# Mutating a minibinder against a HicB-like antitoxin

The target is a bacterial protein containing a HicB-like antitoxin domain.

Target sequence: MDIYYAIFSPDDDGWSVRFPDALSVNTCGETVEKSLEMAVDALSAIMVLGRKGREYEAPRPYVEIRKEAKQGELIFPVLPSEKAMDEYRPKKRINVMIPVDLLERVNEYVKTQEGLDRSRFICGAVERVLG

Starting binder sequence: ENLYGPINVLILFEVDVEDERGKFFLSFILYVYAPLRKKEEVLKKIKKFKRKVKKNFPYERVDLLGEDLKRFVRKELGEPELKIEVEVRVRRID

Co-folded model of the target and the binder:
């Protein structure tokens, strides 16, 4: 995943956030810290819900993005969150038959891994095979 | 034809409100299927809606805030057929 530079513009209520390379997404926050949290979430959303060449483009380097910032605006590097992106992915519940001994191995494995659950483990395994 | 089609404007915003019942965080995700050239006009209407909710928190109608936002934007833009989807989350702040 690539870094996108966000431009924070001061306004009456704090900061408005835009991405020159993802013009479809916009957010805001009352503080710089809150605005950065919102920027990560917004970028993660458009990376999942949008299409490259449509809602967002390949990211440009800082030296190009700084040319689009006005006096008083701030520029921050923003990286999409894998957790946030996963939350924006559409999901469906399904029923499958899994051998009990295999399922027990999955359950024991995910207990040893912080932040991992059975669904994420299975989806990861499927993605590795399907590529 | 995906669920959101071509997403031309995606807007995330939050409003903190307070009344006699407590303090609340209202998080909105707005999907507007309009040409990108209309983005600034949409953002202006969103600011207006934020001020309206902050001034008078409609607690009794909180489950309808998403529909209220869609209706507000359509009315303010004069576009009753504008495709809009809204997700709203309400959190109590201790």
């Amino acid at each position: 995943m690539d870094i996108y530079y966000a431009i924070f513009s001061p306004d009456d209520d704090g900061w408005s956030v835009r991405f020159p390379d993802a013009l479809s997404v916009n957010t805001c926050g009352e503080t710089v810290e809150k605005s950065l949290e919102m920027a990560v979430d917004a970028l993660s959303a458009i990376m999942v819900l949008g299409r490259k060449g449509r809602e967002y483009e390949a990211p440009r380097p800082y030296v190009e993005i700084r040319k689009e910032a006005k006096q008083g605006e701030l520029i921050f590097p923003v990286l999409p969150s894998e957790k946030a992106m996963d939350e924006y992915r559409p999901k469906k519940r399904i029923n499958v038959m899994i051998p009990v001994d295999l399922l027990e191995r999955v359950n024991e494995y995910v207990k040893t891994q912080e932040g991992l659950d059975r669904s994420r483990f299975i989806c990861g395994a499927v993605e590795r095979v399907l590529g | 034809e995906n669920l959101y089609g071509p997403i031309n404007v995606l807007i995330l915003f939050e409003v903190d409100v307070e009344d006699e019942r407590g303090k609340f965080f209202l998080s909105f995700i707005l999907y507007v299927y309009a040409p990108l050239r209309k983005k600034e006009e949409v953002l202006k209407k969103i600011k207006k809606f934020k001020r309206k909710v902050k001034k008078n928190f409609p607690y009794e109608r909180v489950d309808l805030l998403g529909e209220d936002l869609k209706r507000f934007v359509r009315k303010e833009l004069g576009e009753p057929e504008l495709k809009i989807e809204v997700e709203v989350r309400v959190r109590r702040i201790d």

All structures and changes in binding here are predictions, not measurements.

## L12F and F13L

How does L12F with F13L stack up against the starting design on predicted binding? Behind it.

Binder L12, on the first strand, hydrogen-bonds through its backbone to target N26 and T27 and packs against D41 and A42 on a target helix. Phenylalanine keeps the bonds but trades target D41 for A45 and Y88, while binder L10 loses target A45 and binder E14 loses its salt bridge to target K34. The ring may crowd its neighbours, though F13L also removes a faint contact.

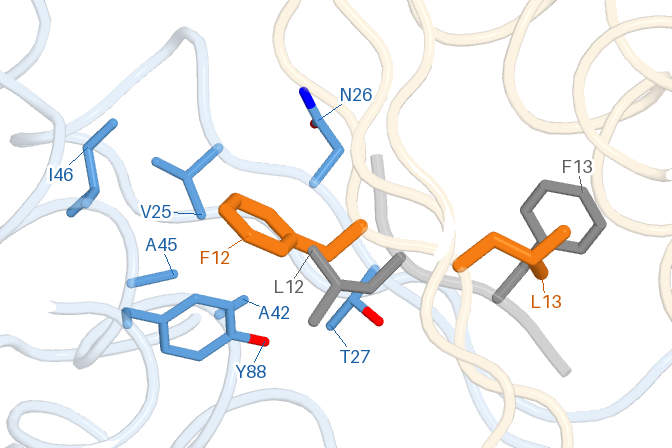
L12F and F13L near target N26, A42, A45 and Y88, with old side chains gray, new ones orange and target residues blue. Here and below, any dashes link polar atoms that lie close in one sampled model; the text follows the consensus of the predictions, so the two can differ.

## G5E and E14M

How would you rate G5E with E14M? Most likely harmful to predicted binding.

Binder loop position 5 makes no lasting contact either way. On the first strand, methionine at 14 lies against target M38, D41 and A42 but cannot replace the salt bridge to K34. The binder shifts, and its L10 loses backbone pairing with target S24 and N26, which may outweigh the added packing.

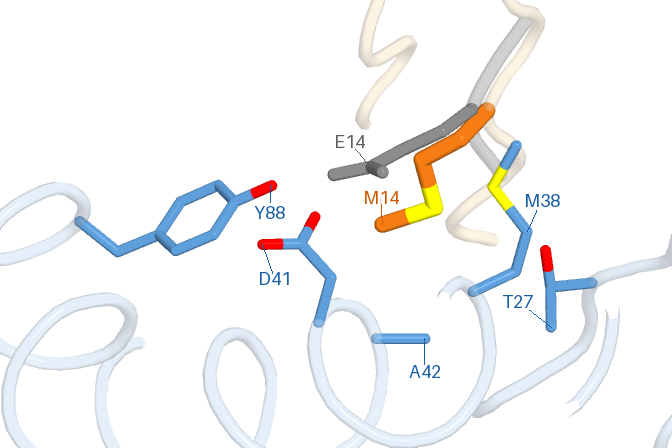
E14M near target M38, D41 and A42, with the old binder laid onto the new pose.

## N8W and L12V

Should N8W with L12V count as a gain-of-binding variant? No, it is predicted to lose binding.

Both first-strand positions keep their backbone hydrogen bonds. Binder W8 adds packing against target E55, while V12 exchanges target D41 for M38. The shorter valine may fit the helix less well, but the contacts give no clear explanation.

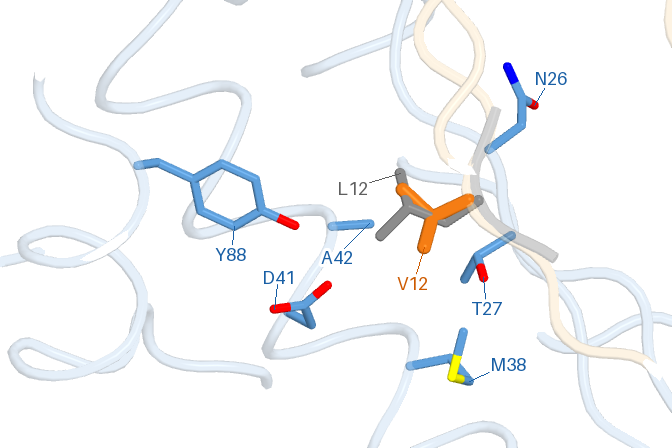
L12V near target M38, D41 and A42.

## L12F, F25L, Y31L and L36A

Where does a variant with L12F, F25L, Y31L and L36A stand against the running best? Far behind in predicted binding.

Beforehand, binder L12 meets the target helix, second-strand Y31 rests on target L49, and L36, in the binder's first helix, touches target L23. Binder F25 has no stable partner. The variant cannot be placed reliably, so its contacts are unknown; disturbing several hydrophobic patches together may be too much.

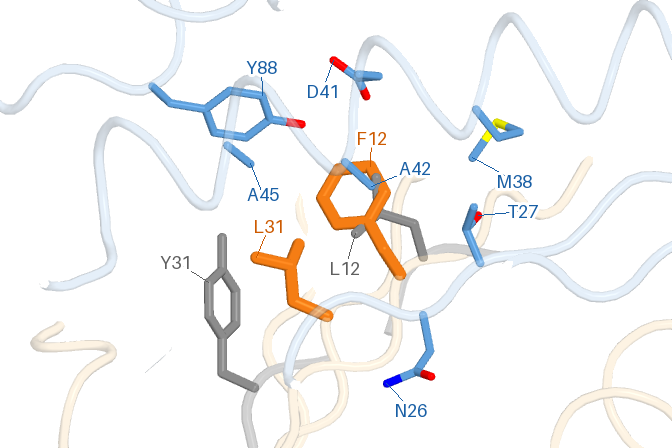
L12F and Y31L, with target M38, D41, A42, A45 and Y88.

## Y4L and L12H

What do Y4L and L12H do to binding? Great harm, the prediction says.

Binder loop residue Y4 rests on target L49, a contact leucine gives up. Binder H12 gains a hydrogen bond to target D41 but leaves A42. A polar ring probably suits that small hydrophobic surface poorly, although either mutation could carry the cost.

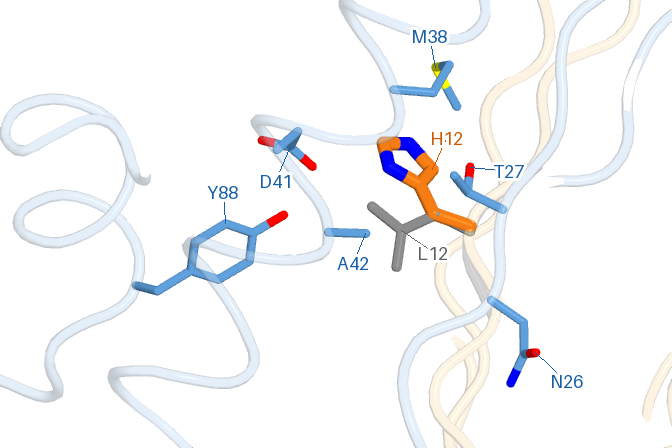
L12H near target M38, D41 and A42.

## Y4Q and L12F

Is Y4Q with L12F a gain-of-binding variant? No, its computed binding falls.

Glutamine at binder position 4 also lets go of target L49. Binder F12 again reaches target A45 and Y88, and again binder L10 loses A45. The repetition suggests that the ring takes space from a neighbour.

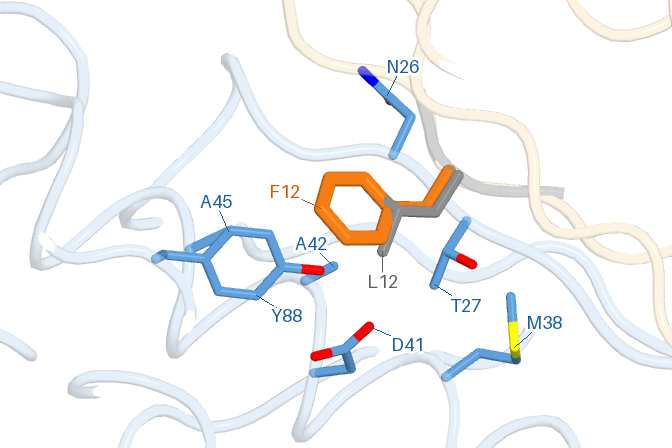
L12F near target D41, A42, A45 and Y88.

## I7W and L10Q

How does I7W with L10Q compare with the running best? Its modelled binding falls behind.

Binder L10 pairs its backbone with target S24 and N26 and tucks its side chain among V25, A45 and I46. Glutamine instead lies against target S24 and E55 in a shifted pose, plausibly because burying an amide among hydrocarbons is costly. Binder I7 only grazes the target, and W7 finds no steady hold.

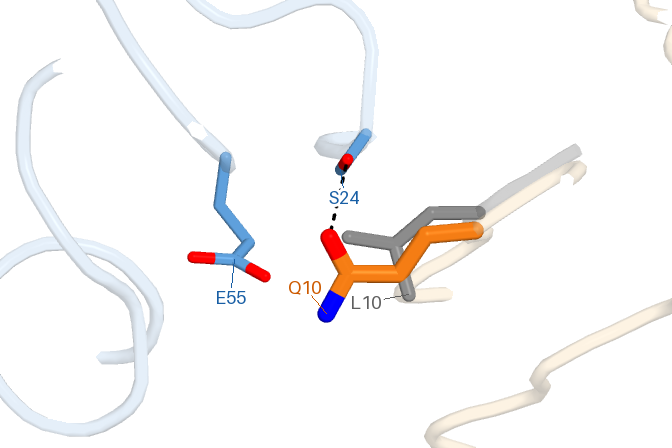
L10Q near target S24 and E55, with the old binder laid onto the new pose.

## L12Y and E14M

How should we rate L12Y with E14M? As very harmful to predicted binding.

No dependable pose emerges, so we can reason only from what is replaced. Binder position 12 puts a bulky ring where leucine fits against target D41 and A42, and position 14 loses the charge that pairs with target K34. The starting design remains the running best.

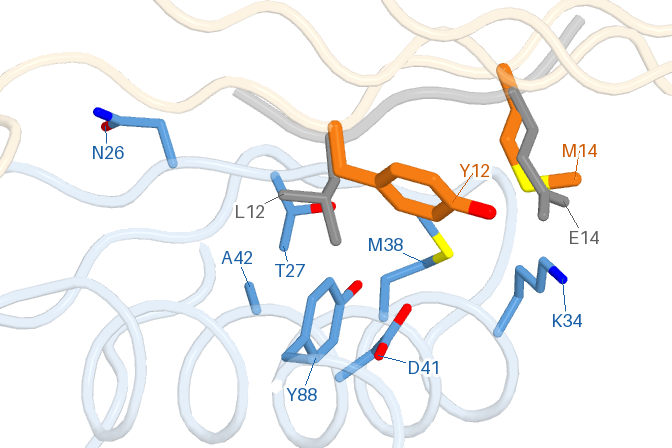
L12Y and E14M near target K34, M38, D41 and A42, with the variant laid onto the earlier design's pose.

## E1N and S27K

Should E1N with S27K be considered a gain of binding? Yes, a large predicted gain, and it becomes the running best.

Binder position 1 has no stable contact before or after. Neither does S27, on the second strand, but the longer, positive lysine forms a salt bridge with target D41. Giving that acid a partner is the likeliest explanation, although S27K is not tested alone.

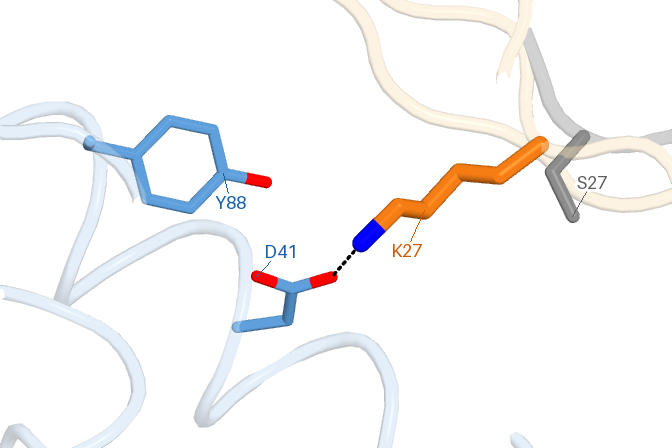
S27K near target D41 and Y88.

## L43N and K50F

How does L43N with K50F stack up against the running best? Far behind on computed binding.

Both sit in the binder's first helix. L43 packs against target N26, which asparagine only brushes, and F50 loses the lysine's faint touch on target C28. Binder L10 also slips off target V25. The helix may help brace the paired strands.

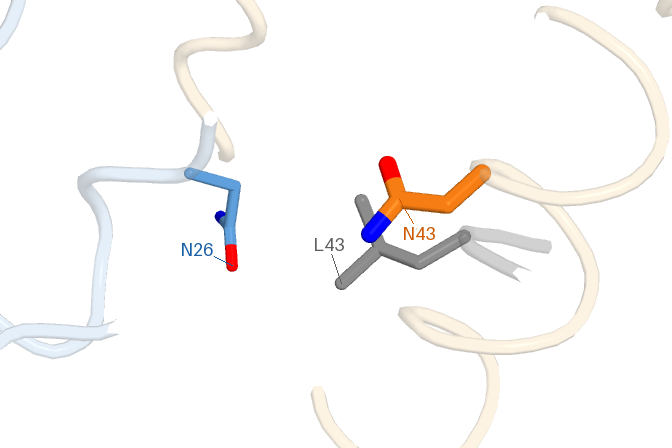
L43N beside target N26.

## L10F and F25R

How would you judge L10F with F25R? Most likely beneficial to predicted binding, and both are carried forward.

Binder F10 retains leucine's backbone pairing and its packing with target V25, A45 and I46, and extends to A42 and L49. On the second strand, binder R25 sits near the similarly charged target K34, hardly an obvious help. Fuller hydrophobic packing is a plausible reason, but the mutations are not separated.

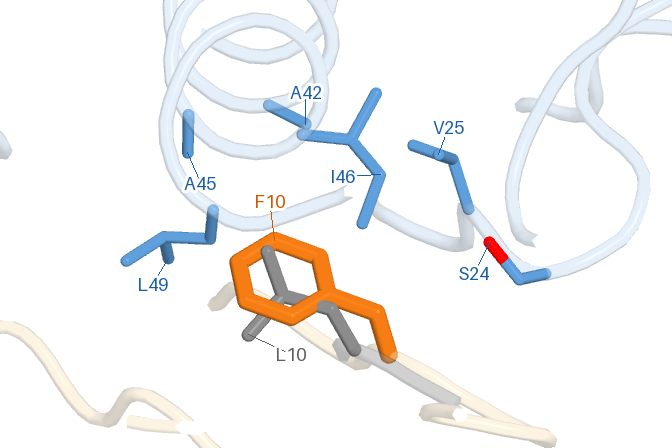
L10F among target V25, A42, A45, I46 and L49.

## L12Y and E14R

Does L12Y with E14R gain binding? No, it is predicted to lose a great deal.

Binder Y12 keeps leucine's contacts and adds a hydrogen bond to target D41. Binder R14 still touches target M38 but bridges to E37 instead of K34. These contacts look reasonable and do not explain the loss: new polar bonds need not improve a design.

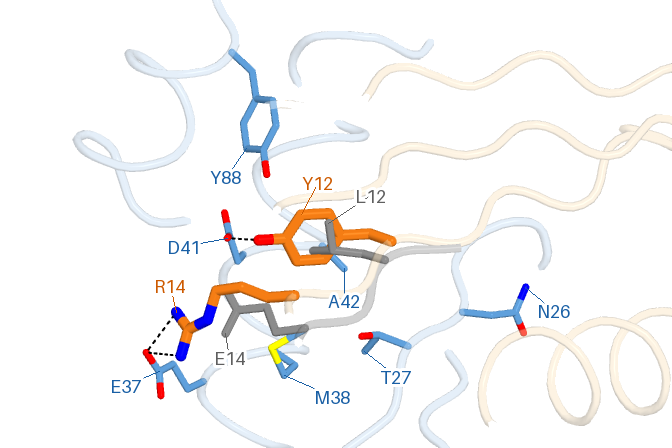
L12Y and E14R near target E37, M38, D41 and A42.

## G5E and L30V

Where does G5E with L30V stand against the running best? Roughly level in predicted binding, so neither is kept at this step.

Binder G5 grazes target R54, while E5 finds no lasting partner. Second-strand position 30 makes no stable contact as leucine or valine, which fits the neutral result.

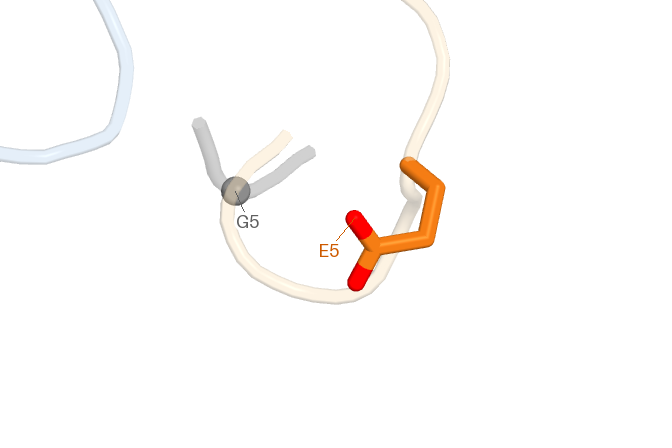
G5E, with the old binder laid onto the new pose and no target residue close enough to draw.

## G5E, F10L, I29W and L30V

How would you rate G5E, F10L, I29W and L30V together? Beneficial, by prediction, and this becomes the running best.

On the binder's second strand, I29 only skims target Y88, whereas tryptophan both packs against it and hydrogen-bonds to it. Binder E5 now forms a salt bridge with target R54. The restored binder L10 covers less than phenylalanine but holds target A42 and I46. Since G5E with L30V is neutral, the gain seems to need I29W, F10L or both, and the contacts point toward tryptophan.

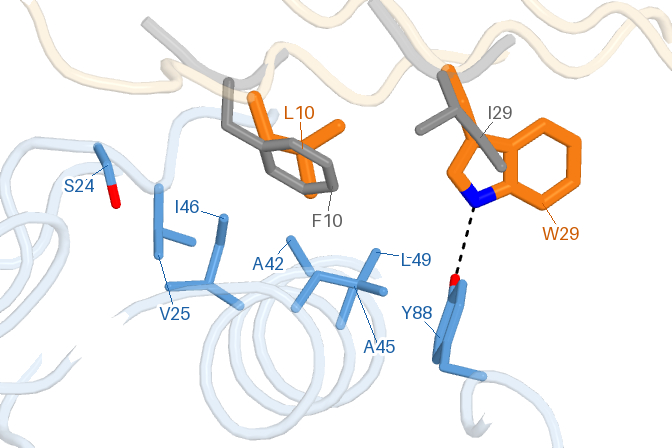
F10L and I29W near target A42, I46, L49 and Y88.

## E14W and Y31I

Should E14W with Y31I count as a gain? No, modelled binding drops sharply.

Binder W14 spreads over target K34, E37 and M38 but forfeits the salt bridge. Binder I31 loses tyrosine's contact with target L49, perhaps for lack of reach. Either loss could matter.

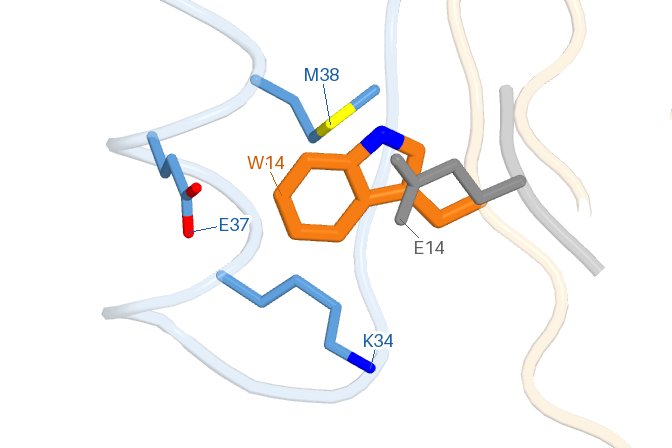
E14W near target K34, E37 and M38.

## P6D, N8W, I11M and L64R

How do P6D, N8W, I11M and L64R fare against the running best? About level in predicted binding, and they are not kept.

Binder W8 adds a backbone hydrogen bond to target S24, and M11 lies along target N26, T27 and C28, where isoleucine hardly reaches. In the binder's loop, D6 loses proline's backbone bond to target R54, while second-helix position 64 stays out of contact. The gains and losses may cancel.

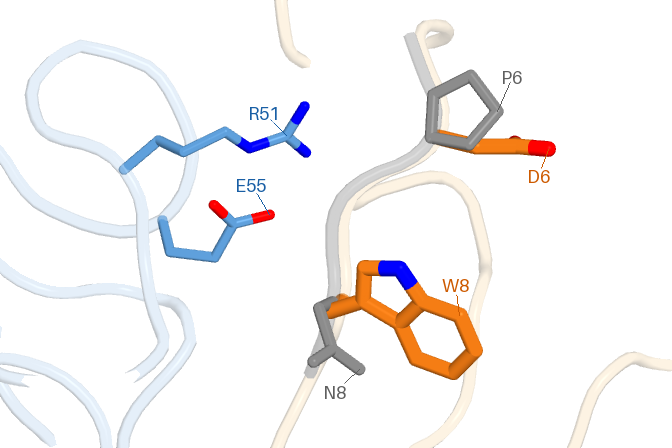
N8W and P6D near target R51 and E55.

## K39S and K50W

What is your rating for K39S with K50W? Most likely harmful to computed binding.

In the binder's first helix, S39 keeps the hydrogen bonds to target L23 and N26 but lacks the packing that lysine's long chain gives N26. Binder W50 finds no steady partner. The pose shifts, breaking bonds to target R54 and E55, which again suggests that this helix helps seat the binder.

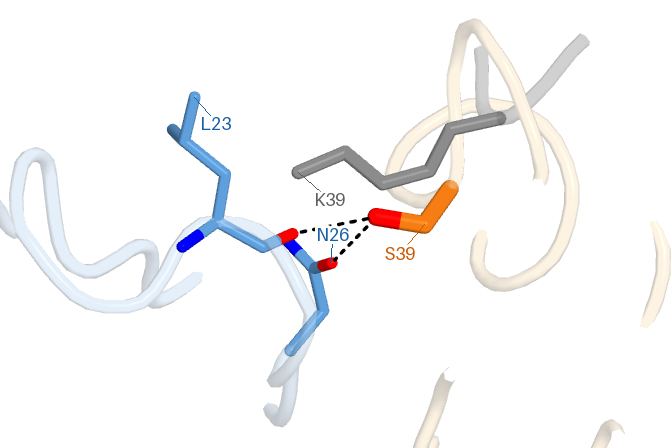
K39S near target L23 and N26.

## I11E and Y31F

Is I11E with Y31F a gain-of-binding variant? No, predicted binding is about unchanged, and the running best stands.

Binder E11 settles against target N26, which isoleucine only grazes. Binder F31 meets target L49 as tyrosine does, suggesting that the ring matters more than its hydroxyl.

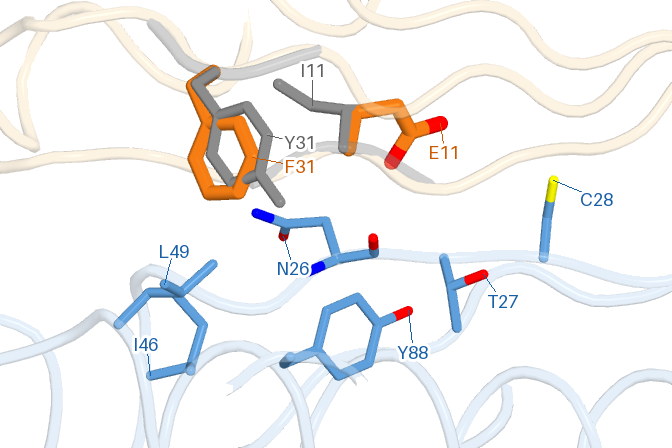
Y31F and I11E near target N26, T27, C28 and L49.

## What this target wants from a binder

The best design comes from the G5E, F10L, I29W and L30V step, and its predicted binding is far better than the start's. It carries E1N, G5E, F25R, S27K, I29W and L30V.

Final binder sequence: NNLYEPINVLILFEVDVEDERGKFRLKFWVYVYAPLRKKEEVLKKIKKFKRKVKKNFPYERVDLLGEDLKRFVRKELGEPELKIEVEVRVRRID

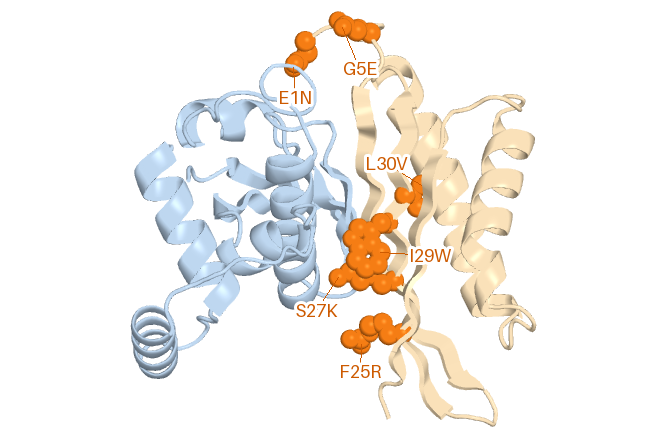
The final complex, with the target pale blue, the binder pale orange and side chains that differ from the start as orange spheres.

Because the mutations come in groups, preferences at single positions are inferences. The predictions favor a binder strand that pairs with the target backbone at S24 and N26 and presents hydrophobic side chains to the helix around A42 and I46. Binder position 10 accepts leucine or phenylalanine, while position 12 does best with leucine.

Around that core, they favor complementary charges: binder K27 with target D41, binder E14 with target K34 and, less certainly, binder E5 with target R54. They also favor aromatic rings, with binder W29 on target Y88 and tyrosine or phenylalanine at 31 on target L49. The binder helix does best with K39 and L43 against target N26.

The predictions argue against glutamine at binder position 10, rings or valine at 12, losing the acid at 14 or the ring at 31, and trimming 39 to serine or making 43 polar.